# Shaping a minibinder against a Sphingomonas TonB C-terminal domain-containing protein

Our target was a TonB C-terminal domain-containing protein from Sphingomonas, or possibly one domain of it: MQAAEAATLVLRQVRPCVQQVVNPGPGAERIRVTLRLHYNRDGMLAATPVILGHSGVDAGNAAYVARLNDQLTTVFRNRPLRDMPPALYGAPGGWSDFTLRFRLPG

We began with this helical minibinder of 82 residues: SEDFLEEMFEIMSGNFLYLAYLETTDEELKKLIKELYEIWKKNGASSFDVIIERIKKHKKLRRYFEEFFKKYLEKEEKEKKQ

Folding the sequences together gives this model.
């Protein structure tokens, strides 16, 4: 079904982008960054990802927030989504516009 | 680890709850997933934790999404062997 294919395609193509983020230091792994991704119908990133918010920030890791934001607004650049089903572009739960929550591993 | 399901869902976004709703044929799962999607529609990103916790605590939902993401991993393994 196209729905399972679309979900698999997003996971395959977005996960490598988020995996490019480098841990800026101890305690950053507690931070969660929420961002919005917006893609054009051709799969190109339509705009710089929008940082919507953070959680897990404390005195020990606050200095890392800007470094995480900078990386997250960059790692999707030049990495278009390929082979996406056009019928699911703007549909409910589609791939044109979605929210991602980022975390470092561990 | 127990964080795998959480990581995959965070990457897939709550928007993809609707795609899971469309794919599943189990009537109980369709109802539960639809309810999660409605929470996501109403509350957006502030509902990540609530939705993830419900999926993790509900045995049938947890197994469904674990198997859903397992299919992704199996496809990657087959492609690497080619």
């Amino acid at each position: 079904m196209q729905a399972a294919e679309a979900a698999t395609l997003v996971l395959r193509q977005v996960r490598p982008c988020v995996q490019q983020v480098v841990n800026p230091g101890p305690g950053a792994e507690r931070i969660r960054v929420t961002l919005r991704l917006h893609y054009n119908r051709d799969g190109m990133l339509a705009a710089t990802p929008v940082i919507l918010g953070h959680s897990g920030v404390d005195a020990g890791n606050a200095a890392y927030v800007a470094r995480l934001n900078d990386q997250l607004t960059t790692v999707f650049r030049n990495r278009p989504l390929r082979d996406m089903p056009p019928a699911l572009y703007g549909a409910p739960g589609g791939w044109s516009d979605f929210t991602l929550r980022f975390r470092l591993p561990g | 680890s127990e964080d795998f399901l959480e990581e995959m869902f965070e990457i897939m976004s709550g928007n993809f709850l609707y795609l899971a709703y469309l794919e599943t044929t189990d009537e109980e799962l369709k109802k539960l997933i639809k309810e999660l999607y409605e929470i996501w529609k109403k509350n957006g990103a502030s509902s990540f934790d609530v939705i993830i916790e419900r999926i993790k605590k509900h045995k049938k939902l947890r197994r469904y999404f674990e198997e859903f993401f397992k299919k992704y991993l199996e496809k990657e393994e087959k492609e690497k062997k080619q």

Picture the site in three parts. A target helix offered nonpolar surface at Ala3, Ala7, Leu11 and Val14, bordered by Arg12 and Arg15. A target strand carried Thr99, Leu100 and Arg101, with Arg103 just beyond, and a target loop presented Pro92 and Gly93.

The binder's first helix bridged the target's helix and strand. Its second reached the loop and the start of the helix, its third and fourth touched the strand, and its fifth lay against the helix.

Every structure here was computed, and every verdict on binding was predicted from a modeled interface rather than measured. Each variant was made from the working design, the best one up to that point.

## The target's strand and helix

The first variant changed the binder's Met8 to Arg and Glu10 to Leu. The result was a large predicted loss. Met8 had rested on target Leu11, while Glu10 had formed salt bridges with target Arg101 and Arg103 and a backbone hydrogen bond with Arg101. Afterward, the binder could not be placed reliably. Adding positive charge and removing negative charge plausibly suited this arginine-rich site poorly, but neither mutation could be blamed alone.

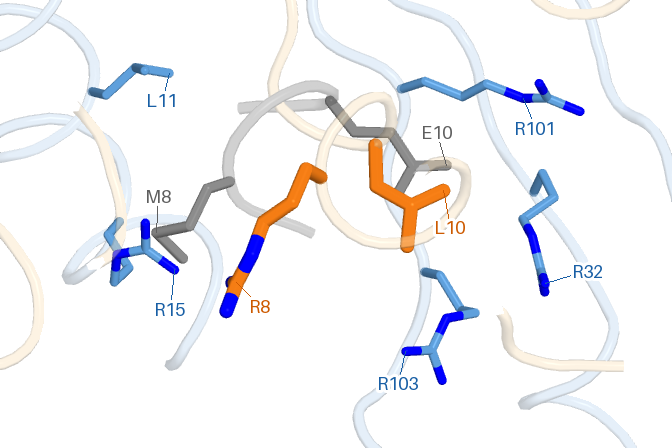
Binder Met8 to Arg and Glu10 to Leu, with old side chains gray, new ones orange, and target residues including Leu11, Arg101 and Arg103 blue. Throughout, dashed lines are the polar contacts of just the one model drawn; the discussion ignores those that don't recur across predictions.

Next came Glu10 to Ala by itself, which was predicted to be harmful. Alanine kept the backbone hydrogen bond to target Arg101 but gave up the packing and both salt bridges. The binder shifted, and its Ser13 lost a hydrogen bond to target Thr99. The backbone bond apparently needed support from a side chain able to engage the arginine.

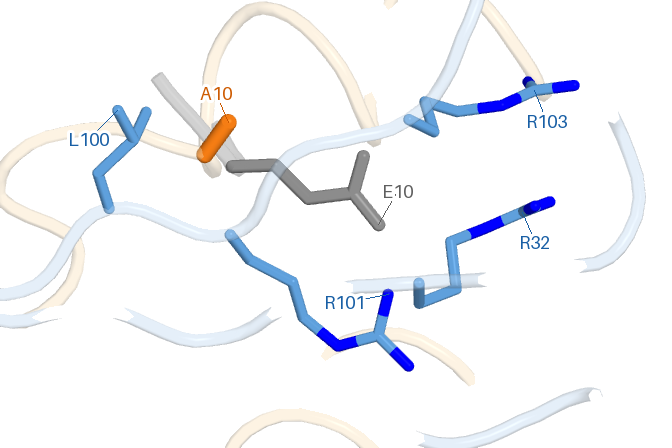
Binder Glu10 to Ala beside target Arg32, Leu100, Arg101 and Arg103.

In the binder's fifth helix, Tyr72 to Val with Leu73 to Glu gave a predicted gain. Tyrosine had leaned on target Leu11 and Arg12, whereas the smaller valine settled against target Ala7 and Thr8. Position 73, previously without a steady partner, now formed a salt bridge with target Arg15. A closer fit, the charge pair or both could have helped, and both mutations entered the working design.

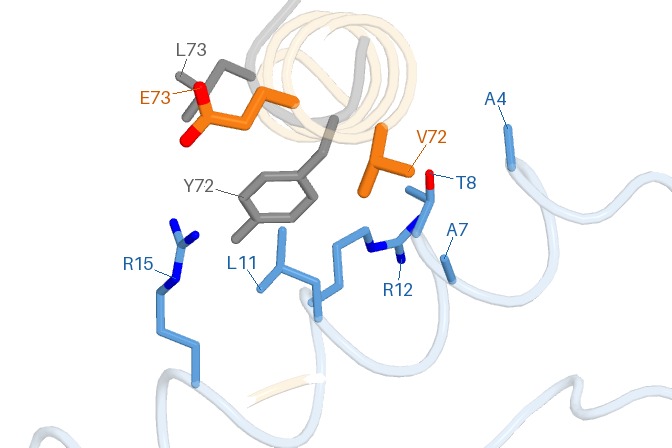
Binder Tyr72 to Val and Leu73 to Glu with target Ala7, Thr8, Leu11, Arg12 and Arg15.

Pairing Glu10 to Leu with Phe16 to Tyr was predicted to be very harmful. No dependable complex emerged. Leucine could not replace Glu10's salt bridges, and tyrosine added a hydroxyl to a ring that had touched the nonpolar target Ala7. Suspicion fell on Leu10, now part of two large predicted losses, although it was never tested alone.

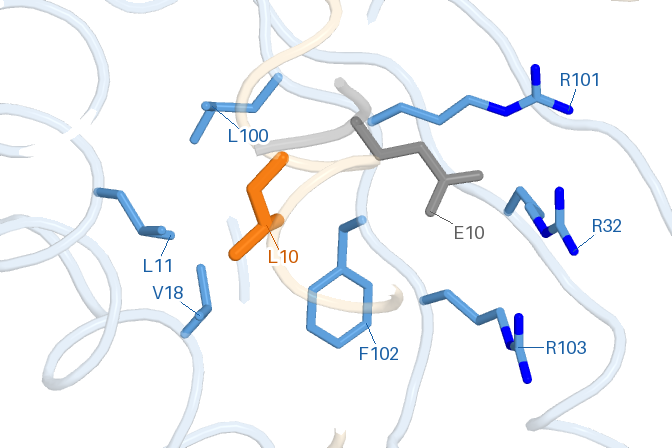
Binder Glu10 to Leu among target Arg32, Arg101, Phe102 and Arg103.

## Around the target's helix and loop

Glu27 to Pro, in the binder's third helix, was predicted to be harmless. Neither residue made steady contact with the target, which probably explained the indifference. With no advantage to offer, proline was not carried forward.

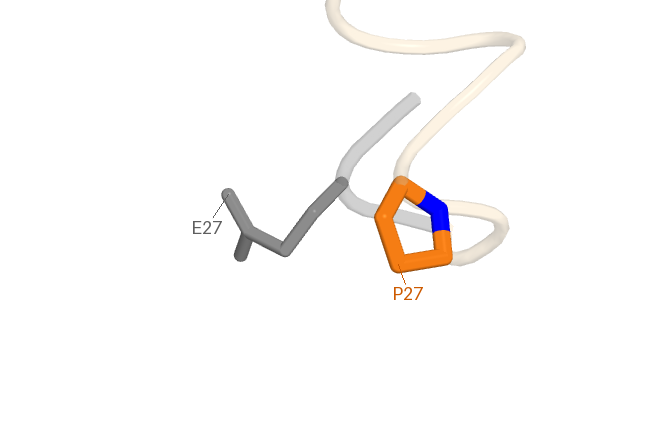
Binder Glu27 to Pro, with no target residue near enough to draw.

Back in the binder's first helix, Glu6 to Pro and Met12 to Ser brought a large predicted loss. Position 6 lost its salt bridge to target Arg103. Met12 had covered target Ala7, Val10 and Leu11, but serine only grazed target Thr99 and Leu100. Losing that hydrophobic contact could have been costly, as could placing proline, which lacks a backbone amide hydrogen, in a helix.

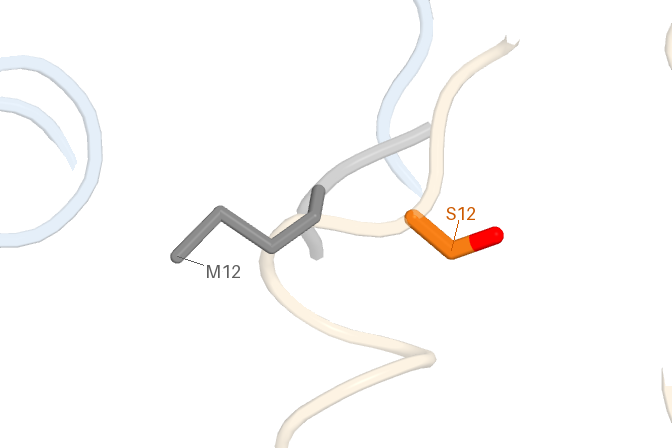
Binder Met12 to Ser, with the old binder overlaid on the new pose and no target residue near enough to draw.

What about the binder's Asn15 to Glu? The prediction was essentially unchanged. Asparagine had hydrogen-bonded to the backbone of target Gly94 and Asp97. Glutamate bonded to target Gly93 instead, and both residues lay against that glycine. It looked like an even trade, and Asn15 stayed.

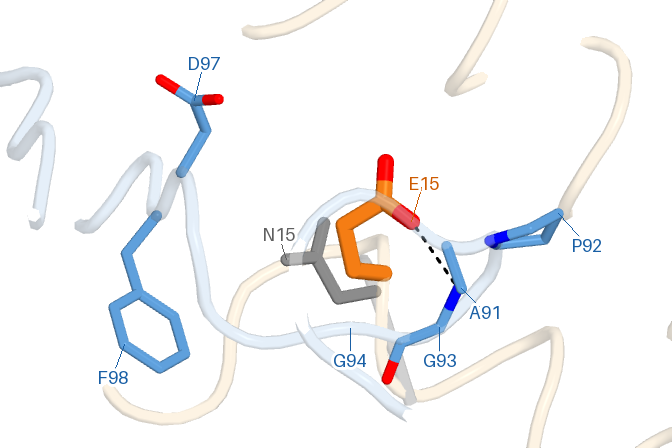
Binder Asn15 to Glu beside target Pro92, Gly93, Gly94 and Asp97.

The combination of Glu23 to Asp and Phe48 to Leu produced a predicted loss. Binder Glu23 had rested on target Ala3, which the shorter aspartate scarcely reached. Binder Phe48 had spread across target Thr99, Leu100 and Arg101, while leucine retained only Arg101. Both swaps preserved general chemical character, so reduced reach at one or both positions was a reasonable explanation.

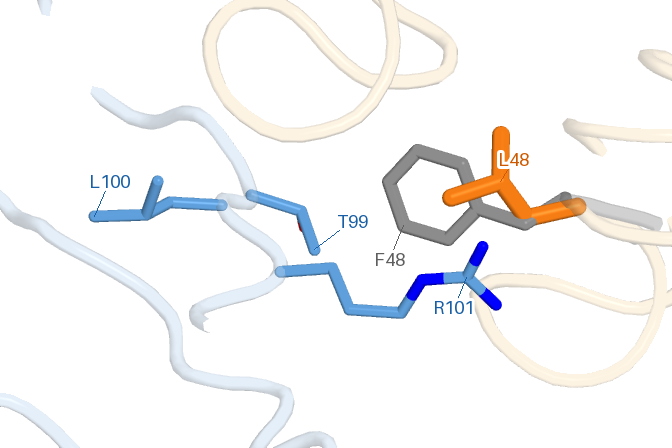
Binder Phe48 to Leu facing target Thr99, Leu100 and Arg101.

Leu19 to Tyr together with Val72 to Thr was predicted to be harmful. Tyrosine kept leucine's contacts with target Ala3 and Gly93, exchanged target Leu88 for Ala6 and Ala7, and hydrogen-bonded to the Gly93 backbone. Threonine traded target Ala7 for Leu11 and Arg12. Meanwhile, binder Phe68 came off target Ala3 and Ala7, and binder Phe48 left target Thr99. The new contacts may have come at the expense of better packing elsewhere.

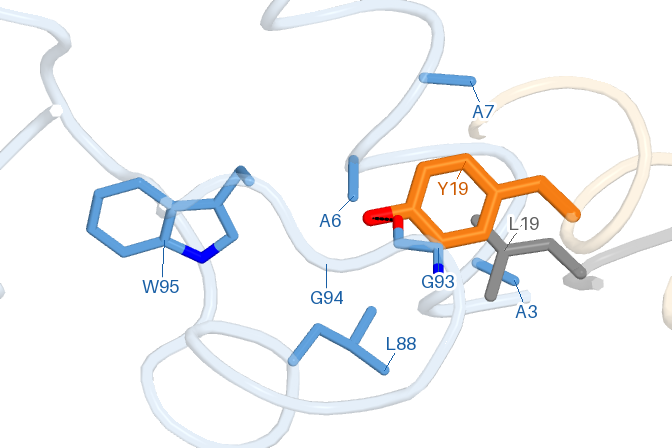
Binder Leu19 to Tyr among target Ala3, Ala6, Ala7, Leu88 and Gly93.

With Leu19 to Lys and Glu23 to Ile, there was a large predicted loss. Both original binder residues had touched target Ala3, and Leu19 had also reached target Leu88 and Gly93. The variant had no trustworthy bound arrangement to inspect. A charged lysine in that nonpolar spot was one possible cause, inseparable here from the isoleucine.

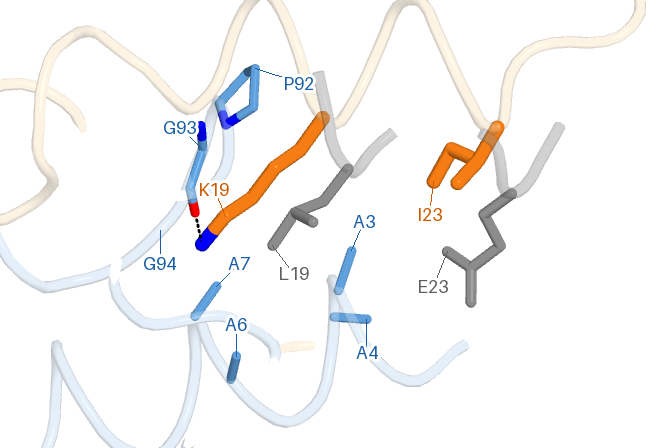
Binder Leu19 to Lys and Glu23 to Ile near target Ala3, Ala4, Ala7 and Gly93.

Then came Ile11 to Met with Leu19 to Pro, a pair predicted to be harmless. Methionine stayed on target Leu11 and swapped target Val14 for Arg15. Proline kept only target Ala3, while binder Glu23 picked up a hydrogen bond to that residue's backbone. The contacts did not clearly explain why a proline was tolerated in this helix. The working design remained as it was.

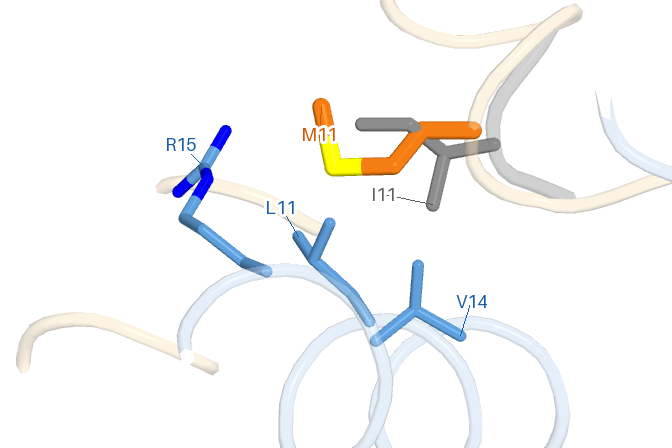
Binder Ile11 to Met with target Leu11, Val14 and Arg15.

## The target's strand and the tip of its helix

Changing the binder's Glu10 to Asn and Ser13 to Gly was predicted to be helpful. Asparagine surrendered both salt bridges, yet kept the backbone bond and packing with target Arg101 and added another hydrogen bond to it. Glycine lost serine's hydrogen bond and only brushed target Thr99. Nearby, binder Glu6 switched a salt bridge from target Arg103 to Arg32.

A neutral polar group could apparently serve at position 10, and glycine may have eased the binder's loop into place. Their contributions were not separated, and both joined the working design.

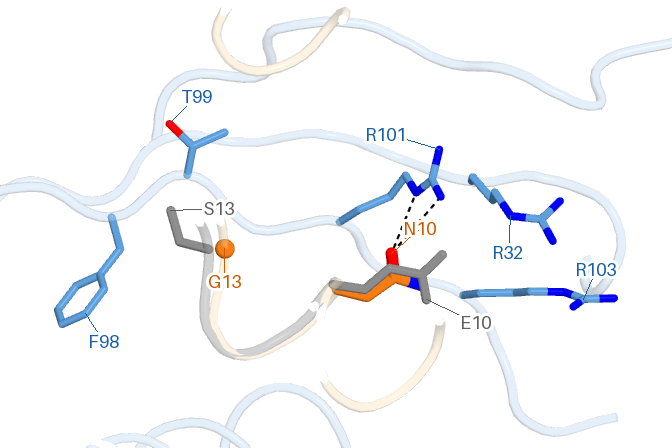
Binder Glu10 to Asn and Ser13 to Gly beside target Arg32, Thr99, Arg101 and Arg103.

Glu23 to Ser made no appreciable predicted difference. Glutamate's packing and hydrogen bond at target Ala3 gave way to glancing contact, and binder Met12 lost target Ala7 and Leu11. However, binder Gly13 gained a backbone hydrogen bond with target Thr99, and binder Asn15 reached target Phe98. These changes perhaps balanced out, and Glu23 was retained.

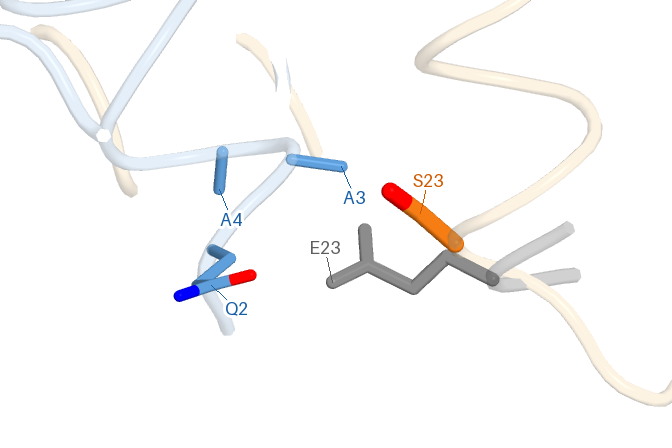
Binder Glu23 to Ser near target Gln2, Ala3 and Ala4.

For Asp49 to Met, in the binder's fourth helix, the outcome was a predicted loss. Aspartate had formed a salt bridge with target Arg101, whereas methionine found no lasting partner. That arginine also lost its salt bridge with binder Glu6 and a hydrogen bond with binder Asn10. This suggested that Asp49 held it in position for a wider polar network.

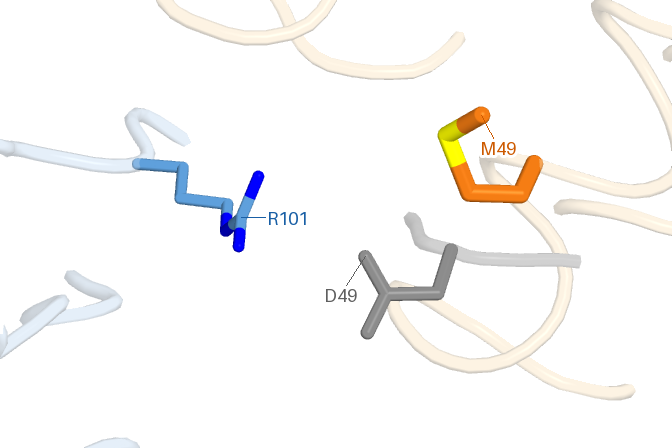
Binder Asp49 to Met opposite target Arg101.

## The helical face around target Leu11

In the binder's fifth helix, Glu76 to Ala yielded a predicted gain. Glutamate had touched target Leu11 and Arg12 and formed a salt bridge with target Arg15. Alanine kept just the Leu11 contact, so the contacts alone did not explain the result. Alanine favors helices, and its methyl group may have sat more comfortably beside leucine than a long polar side chain did. Ala76 went into the working design.

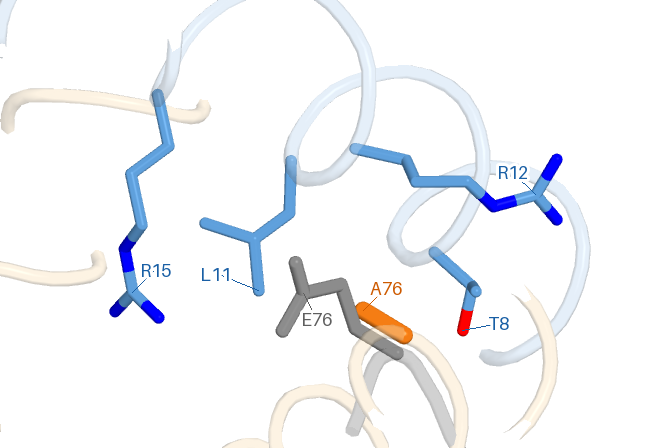
Binder Glu76 to Ala with target Thr8, Leu11, Arg12 and Arg15.

Met12 to Asn, accompanied by Lys80 to Arg, was predicted to be very harmful. At binder position 12, asparagine held on to target Ala7 but lost target Val10 and Leu11. Binder Lys80 had only skimmed target Arg12, and its replacement made no stable contact. The lost hydrophobic packing seemed the likelier cause, echoing the serine variant, though neither variant isolated it.

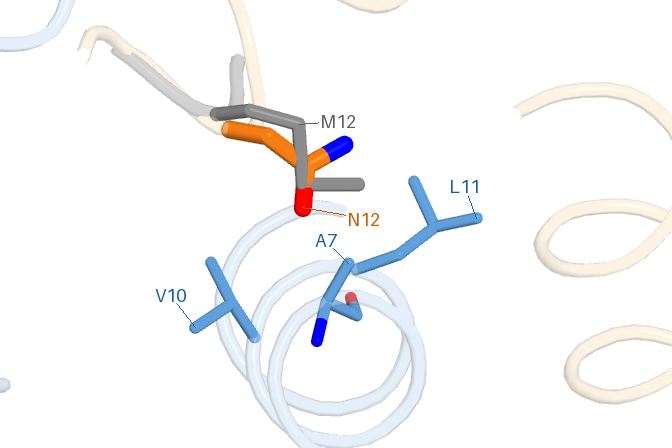
Binder Met12 to Asn facing target Ala7, Val10 and Leu11.

The binder's Ala76 to Gln gave a predicted loss. Both side chains touched target Leu11, and some contacts even appeared elsewhere, so no missing interaction accounted for it. Since neutral glutamine and charged glutamate both trailed alanine, small size or helix preference probably mattered here beyond charge alone.

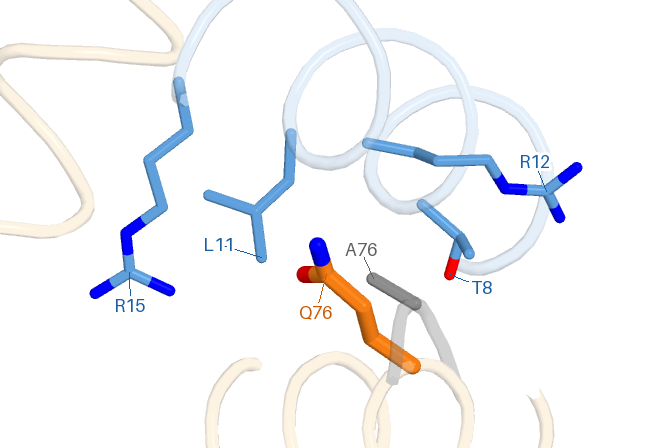
Binder Ala76 to Gln with target Thr8, Leu11, Arg12 and Arg15.

## The whole interface

The best design carried Glu10 to Asn, Ser13 to Gly, Tyr72 to Val, Leu73 to Glu and Glu76 to Ala. Together they gave a large predicted gain over the start, with a confidently modeled interface.

Its sequence was: SEDFLEEMFNIMGGNFLYLAYLETTDEELKKLIKELYEIWKKNGASSFDVIIERIKKHKKLRRYFEEFFKKVEEKAEKEKKQ

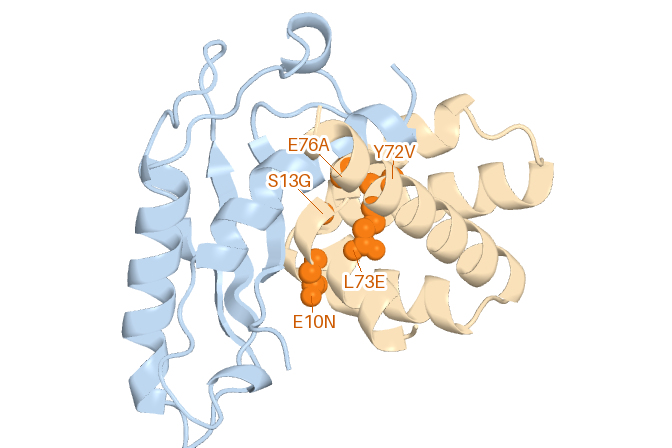
The final complex, with the target pale blue, the binder pale orange and side chains that differ from the start as orange spheres.

So what did this target want from a binder? Along its helix, the predictions favored nonpolar cover from binder Met8, Ile11, Met12, Leu19 and Phe68, with compact side chains at 72 and 76. Acidic residues bordered that patch, with binder Glu73 and Glu77 meeting target Arg15, and binder Glu79 meeting target Arg12.

Along the strand, the favored design surrounded target Arg101 with the binder's acidic Glu6 and Asp49, polar Asn10 and broad aromatic Phe48, and had a flexible glycine at 13. At the target's loop, either asparagine or glutamate served at binder position 15. The preferences at 10, 49 and 76 had support from single mutations, while most others rested on paired changes or modeled contacts.

The predictions argued against alanine at binder position 10, methionine in place of the acid at 49, and long polar side chains at 76. Paired changes also cautioned against leucine at 10, small polar residues at 12, and lysine or tyrosine at 19. Above all, they favored judging each salt bridge in its setting, because removing the one at 49 came with a predicted loss, and removing the one at 76 came with a predicted gain.